Mutating a nanobody against a Spirochaetota 8-oxo-dGTP diphosphatase

Our target was an 8-oxo-dGTP diphosphatase from Spirochaetota, or possibly one domain of it: MNINSKVRYISAGLLIKDRKVLVALRKEKLWEFPGGKLESDENNESALIREFQEEMSIAVKPVEEVASVEIDNNDNSVDIFIFILVTGDPAGIQLKVHSEYKFVSIDELRNLELCVPDKILINDNVEALKKYID

Our starting binder was a nanobody of 122 residues: QVQLQESGGGLVQAGGSLRLSCAVSGSTVSLYTMDWYRQAPGKQRELVASLFTSGKTNYADSVKGRFTITRDNAKNTVYLQMNSLKPEDTAVYYCHALPRGVIIRGSNLSYWGQGTQVTVSS

In silico complex, binder last:
């Protein structure tokens, strides 16, 4: 059956420091890689640069696309997440949306309560992700 | 070494139909979100249709109701059925594949075909 589903494109950043990756805590008490939906005229990189500035008050430089995750939602919509390796100086982080942030290892990620797309990324790809983080 | 090969383009009169094919080699088509893009001369490439790994589809407003994207897993091929063609559908049509999961470092995240010309005469 050919159903015309709504689609959203979301970029999320993997900011690596000392073999650990930045995660931030949402008010719903779920951890996520920072990012957000693409706005008009944006590509994945420009959206991510904007989102890190808006949410964490830092500039980041996108380096390379790492992964994609497809979320099939119950409301006849599909979310496409693109995860991008970024560089930036975490010393300047000032949270504007999240209540908390930390840098965690891949092993620590497995034990965090993550948002669904981030959980899918981690659960299915631990060994491949180590090649980017470690 | 995933490769995408488009075919089925050509010249057609307005109101006519064409079916484009995108044969995938080097991997299994059902592992990818498969897209068709098009690019008219002097314009930016635009997304026309998507077939997600779940089987759900999405179409640009300009082609909704006229174009249908489908997949044949046995032939490892994606199709774009284009009906009620208009001169403004004239473009090079590109097949695009986006995998799920983490890619091998140094590889491309996604793959493109070479394109196939569609020309709709008035």
């Amino acid at each position: 059956m050919n159903i015309n589903s709504k689609v959203r494109y979301i970029s999320a950043g993997l900011l690596i420091k000392d073999r650990k990756v930045l995660v931030a805590l949402r008010k719903e008490k779920l951890w996520e890689f920072p990012g957000g939906k693409l706005e008009s005229d944006e590509n994945n990189e420009s959206a991510l640069i904007r989102e890190f500035q808006e949410e964490m008050s830092i500039a980041v430089k996108p380096v390379e696309e790492v992964a994609s995750v497809e979320i099939d939602n119950n409301d006849n919509s599909v979310d496409i997440f693109i995860f991008i390796l970024v560089t930036g100086d975490p010393a300047g982080i000032q949270l504007k949306v999240h209540s908390e942030y930390k840098f965690v290892s891949i092993d620590e990620l497995r034990n965090l309560e993550l948002c669904v797309p981030d959980k899918i990324l981690i659960n299915d790809n631990v060994e491949a992700l180590k090649k980017y983080i470690d | 070494q995933v490769q995408l090969q488009e075919s089925g383009g050509g010249l057609v009169q307005a109101g006519g139909s064409l079916r484009l094919s995108c044969a995938v080699s080097g991997s299994t088509v059902s592992l990818y979100t498969m897209d068709w893009y098009r690019q008219a001369p002097g314009k930016q490439r635009e997304l026309v249709a998507s077939l997600f790994t779940s089987g759900k589809t999405n179409y640009a407003d300009s082609v909704k109701g006229r174009f249908t994207i489908t997949r044949d897993n046995a032939k490892n091929t994606v199709y774009l059925q284009m009906n009620s063609l208009k001169p403004e559908d004239t473009a090079v049509y590109y097949c695009h594949a986006l995998p799920r999961g983490v890619i091998i470092r140094g590889s491309n995240l996604s793959y493109w075909g070479q394109g196939t010309q569609v020309t709709v005469s008035s």

The site lay across the target's strands, taking in V7, E64 to S68, E70, D72, V78, I80 and I82. It was bordered by the N-terminal loop and by a helical patch running from N125 to Y132. The nanobody's CDR2 faced the N-terminal loop and the area around E70 and D72, while CDR3 ran alongside target V66 to S68 and reached the helical patch. Numbering is sequential along each chain, rather than by an antibody scheme.

All the structures and binding effects here came from prediction, and none from a laboratory test. Each trial mutated the best nanobody so far, which we'll call the reference, and was compared with it.

Trial 1. We began with F52L/I104L/R105N, which was predicted to hurt binding badly. In the reference, binder F52 rested against target V7, E70, V78 and I80, and I104 only grazed target Y132. Binder R105 formed a salt bridge with target E64, hydrogen bonded to the K131 backbone and lay against Y132. The variant could not be placed reliably, so we had no new contacts to inspect. Losing the ring or the charge might have mattered, but this trial could not separate them.

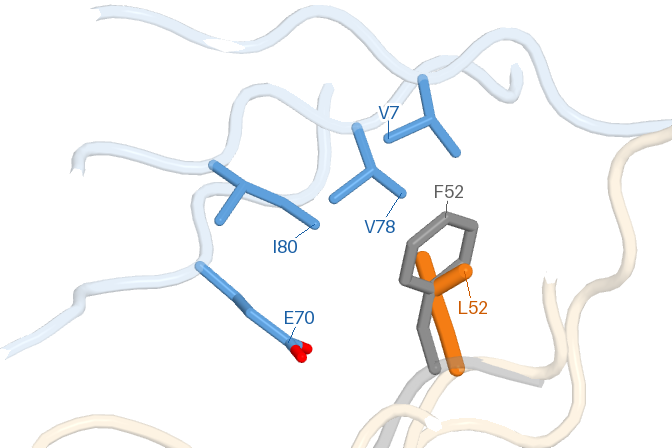
F52L is shown near target V7, E70, V78 and I80, with the old side chain in gray, the new one in orange and target residues in blue. Each close-up shows one of several predicted models, with close polar atoms joined by dashes; some don't hold up in repeat predictions, and the text doesn't count them.

Trial 2. For I104L/R105S/L109I, we expected binding to be much weaker than the reference's. Binder L109 had nestled against target E65, A67 and I82, and isoleucine kept the hydrophobicity while changing the shape. Serine at 105 had neither arginine's reach nor its charge. Again the docking was uncertain, and both trials so far had changed 104 and 105 together.

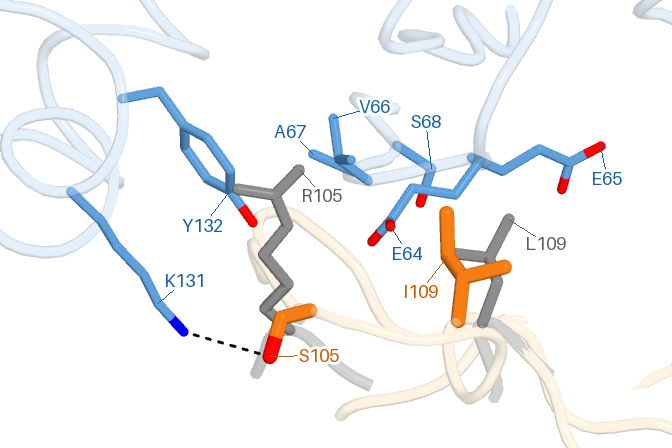
L109I and R105S are shown with target E64 to S68, K131 and Y132.

Trial 3. The predicted effect of R105N alone was strongly detrimental. This single mutation was enough to leave the nanobody without a dependable pose. Asparagine is short and neutral, so it probably could not replace a long, positive side chain lying along target Y132 and pairing with E64. That loss may have contributed to both earlier results.

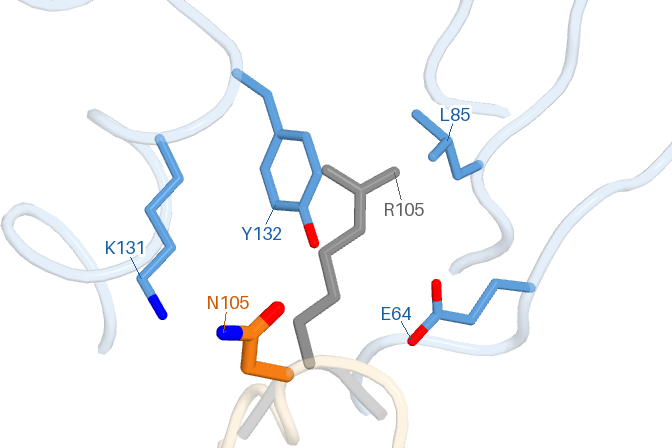
R105N is shown with target E64, L85, K131 and Y132.

Trial 4. Next came F52Y, which hurt modelled binding severely. Tyrosine added only a hydroxyl to the CDR2 ring, yet no convincing complex emerged. The phenylalanine had occupied a largely hydrophobic patch formed by target V7, V78 and I80, beside E70. We could infer a close fit to that ring, with little tolerance for an extra polar group.

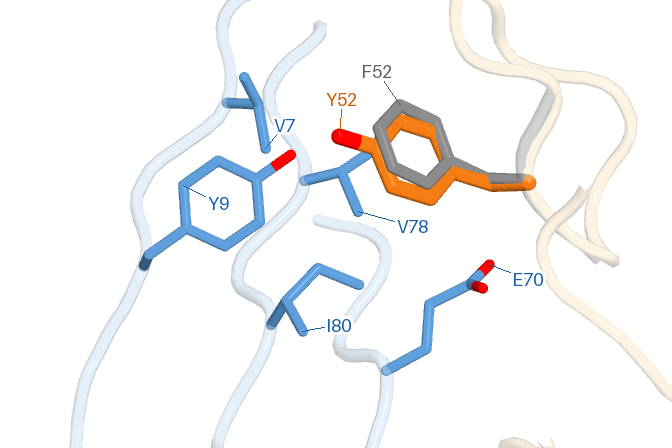
F52Y, laid onto the earlier design's pose, is shown with target V7, Y9, E70, V78 and I80.

Trial 5. For F52S/K56R/Y59H, we expected weaker binding than the reference's. Binder K56 had made a salt bridge with target D72, hydrogen bonded to the N73 backbone and touched S5 and V78. Binder Y59 had leaned on target N4 and made a backbone hydrogen bond to it. The new pose was unreliable, and the contacts did not explain why this triple mutation, which removed the ring at 52 entirely, cost less than F52Y.

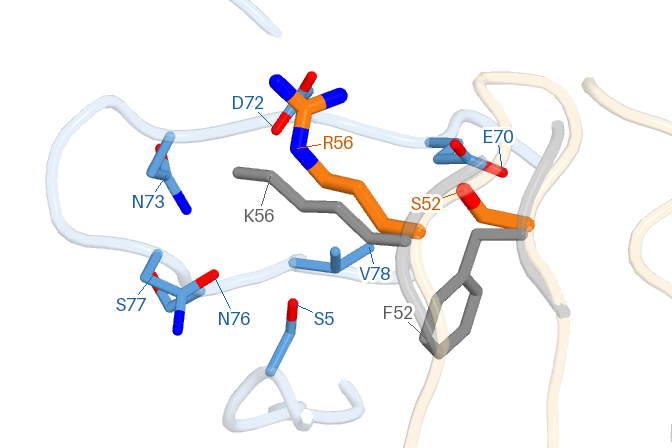
K56R and F52S, laid onto the earlier design's pose, are shown with target S5, E70, D72, N73 and V78.

Trial 6. The computed effect of T33V was highly detrimental. Binder T33, in CDR1, had hydrogen bonded to target E70. Valine is nearly the same shape but has a methyl in place of the hydroxyl, and with it the binding arrangement became uncertain. The likely lesson was that a carboxylate covered by the binder needs a hydrogen bond donor beside it.

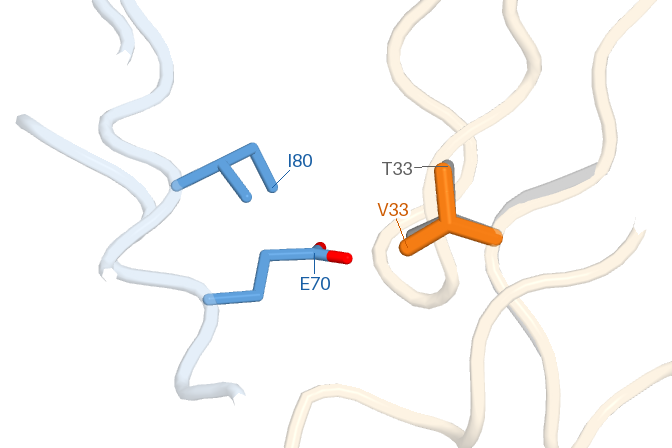
T33V, laid onto the earlier design's pose, is shown with target E70 and I80.

Trial 7. We evaluated T53R/L98A/R100I, which was predicted to hurt binding greatly. Binder T53 had hydrogen bonded to target E70 through both backbone and side chain. Binder L98 had covered target S68 and I82, while R100 only brushed S68. The mutations removed a hydroxyl, shrank a hydrophobic side chain and moved a charge, and without a trustworthy pose we could not apportion the loss.

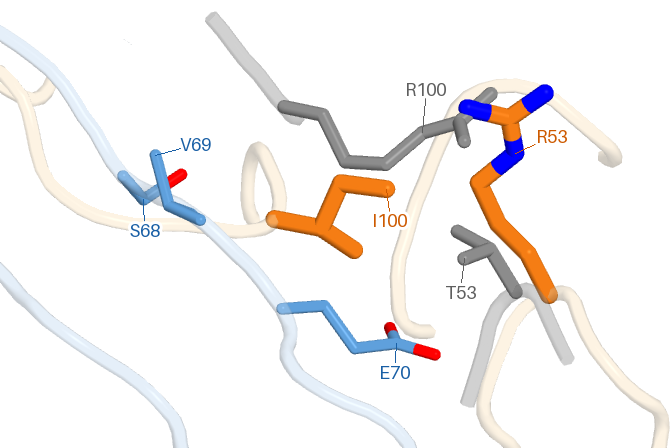
T53R and R100I, laid onto the earlier design's pose, are shown with target S68, V69 and E70.

Trial 8. For K56Y, we expected binding to be far weaker than the reference's. Here the CDR2 lysine was changed alone, and the variant found no well-defined position on the target. A bulky, neutral ring could not reproduce the salt bridge to target D72, and may also have fitted poorly between S5 and V78.

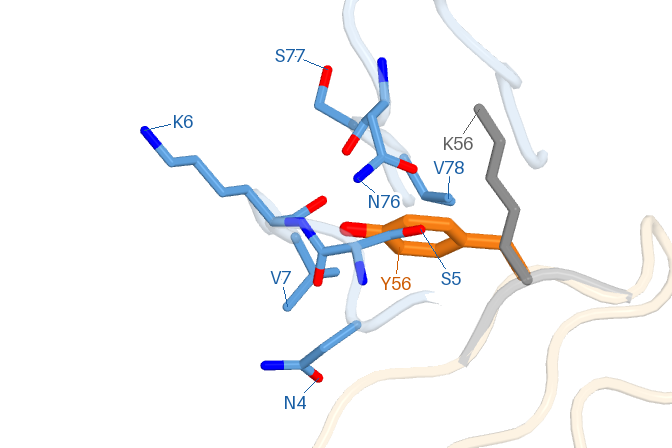
K56Y, laid onto the earlier design's pose, is shown with target N4 to V7 and N76 to V78.

Trial 9. The predicted effect of S54R was strongly favorable. Binder S54 had touched target D72 and made a backbone hydrogen bond to E70. Arginine kept the D72 contact, but the hydrogen bond disappeared and no salt bridge took its place, so the contacts alone did not explain the gain. A positive charge near two acidic residues was a plausible reason. S54R was carried into the new reference.

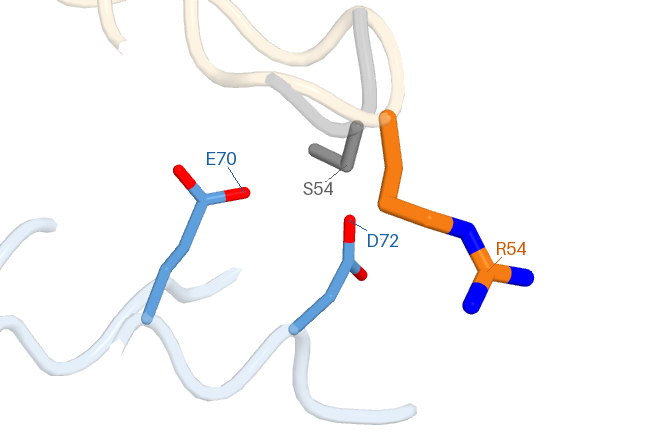
S54R is shown with target E70 and D72.

Trial 10. We then tested I104P, which hurt modelled binding badly. Binder I104 had made almost no contact with the target, but the proline variant could no longer be docked with confidence. Proline restricts the backbone and lacks an amide hydrogen, so it may have distorted CDR3 between I103 and R105, both of which held on to the target.

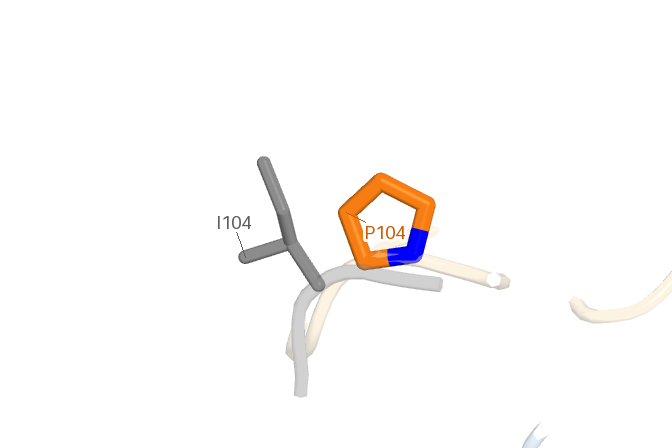
I104P is shown with no target residue close enough to be drawn.

Trial 11. For R54S/R100K/V102P, we expected much weaker binding than the reference's. This undid the arginine beside target D72 and replaced binder R100, which by now rested on target E70. Binder V102 had been tucked among target V66, A67, N125, A128, L129 and Y132, with a backbone hydrogen bond to N125. No reliable pose remained. Proline could have disturbed that arrangement, but the reversal at 54 was itself a likely cost.

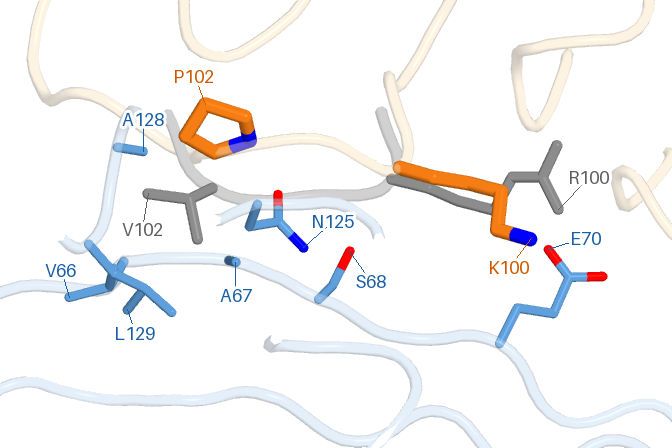
V102P and R100K are shown with target V66 to S68, E70, N125, A128 and L129.

Trial 12. The computed effect of I103V was favorable. Like isoleucine, valine sat against target V66, paired backbone to backbone with it, and made a backbone hydrogen bond to Y132. Elsewhere, binder Y59 gained a hydrogen bond to target N2. The local contacts did not account for the improvement, though a smaller branched side chain may have fitted this strand-like pairing more easily. I103V joined S54R in the reference.

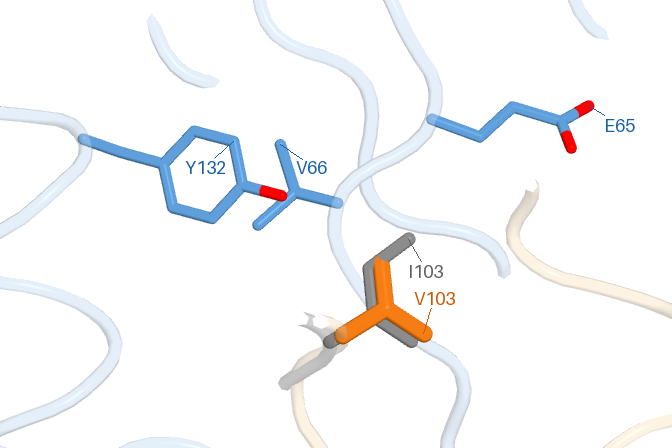
I103V is shown with target E65, V66 and Y132.

Trial 13. We evaluated S50G, which was predicted to hurt binding. Binder S50 had only skimmed target Y9, and glycine made no consistent contact. Binder T57 and N58 gained hydrogen bonds to target S5 and N4 respectively, while Y59 lost its bond to N2. Glycine may have loosened the base of CDR2, and the extra hydrogen bonds did not translate into a better design.

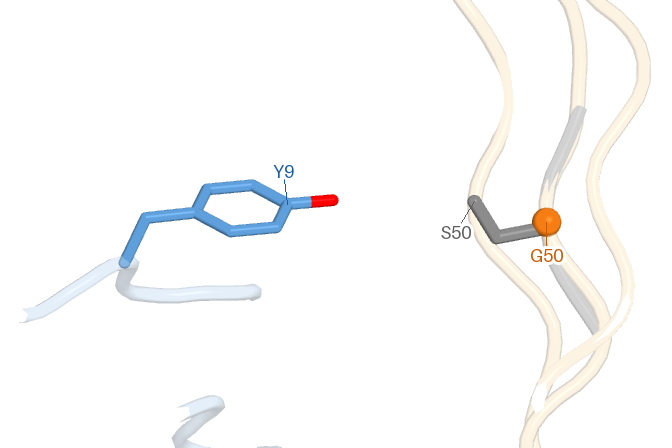
S50G is shown with target Y9.

Trial 14. For R100I, we expected binding to be weaker than the reference's. Both side chains lay against target E70, so the contacts gave no clear explanation. Removing a positive charge next to that glutamate might have carried a cost, even without a salt bridge.

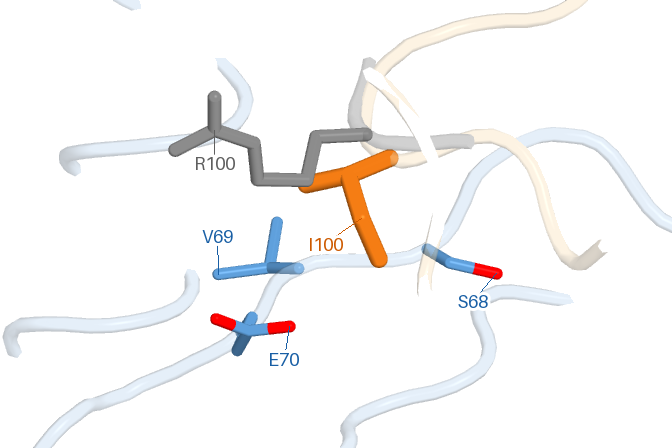
R100I is shown with target S68, V69 and E70.

Trial 15. The predicted effect of P99F/R100V/N108P was favorable. Binder F99 kept proline's backbone hydrogen bond to target S68, V100 still touched E70, and position 108 had no lasting target contact before or after. Binder R105 lost one hydrogen bond, to the target Y132 backbone. The gain was not evident from these contacts and might have come from the shape of CDR3. No single mutation could be credited, but a charge at 100 was evidently dispensable in this combination. All three were carried forward.

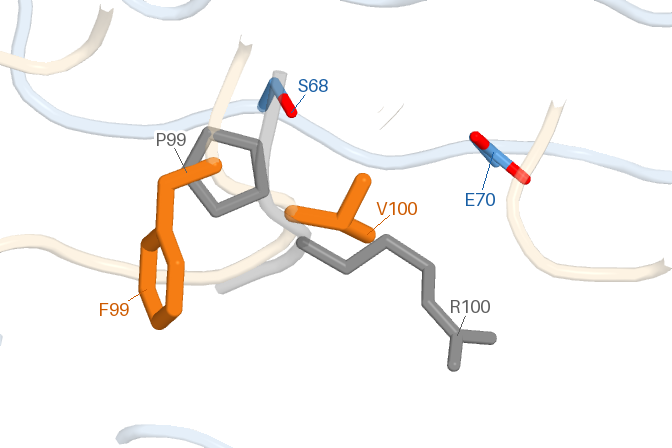
R100V and P99F are shown with target S68 and E70.

Trial 16. We evaluated R105K, which in the prediction neither helped nor hurt binding appreciably. Lysine still lay against target Y132, although the salt bridge to E64 and the hydrogen bonds to K131 and Y132 were gone. Set beside the asparagine and serine variants, this suggested that length and positive charge mattered more than those particular bonds. The reference kept its arginine.

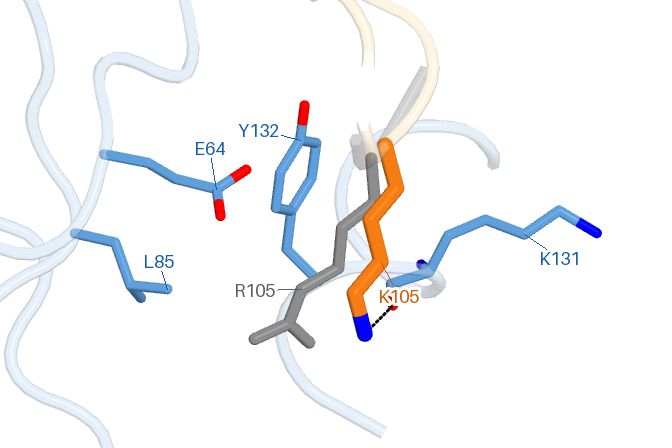
R105K is shown with target E64, L85, K131 and Y132.

The best design overall came from trial 15 and carried S54R/P99F/R100V/I103V/N108P. Its interface was modelled with confidence, and its predicted binding was far better than the starting nanobody's.

Here is its sequence: QVQLQESGGGLVQAGGSLRLSCAVSGSTVSLYTMDWYRQAPGKQRELVASLFTRGKTNYADSVKGRFTITRDNAKNTVYLQMNSLKPEDTAVYYCHALFVGVVIRGSPLSYWGQGTQVTVSS

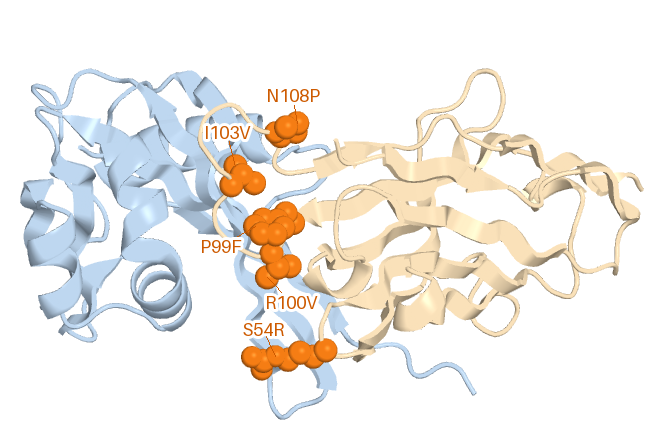
The whole final complex is shown with the target in pale blue, the binder in pale orange and the side chains that differ from the start as orange spheres.

So what did this target want? Around its acidic E70 and D72, the predictions favored a hydroxyl at binder 33, arginine at 54 and lysine at 56, with T53 supplying further hydrogen bonds. Over target V7, V78 and I80, they favored phenylalanine at binder 52. Binder residues 57 to 59 held the target's N-terminal loop throughout the confidently modelled designs.

In CDR3, the favored design paired the backbones of G101 and V103 with target S68 and V66, with valine preferred to isoleucine at 103. Binder V102 filled the space beside the helical patch, and L98 and L109 covered target I82, although these three were never tested singly. Position 105 did best with a long, positive side chain against target Y132.

The predictions argued against tyrosine at binder 52 or 56, valine at 33, a short neutral residue at 105 and isoleucine on its own at 100. They also disfavored glycine at 50 and proline at 104, two positions that hardly met the target but may have shaped the loops that did.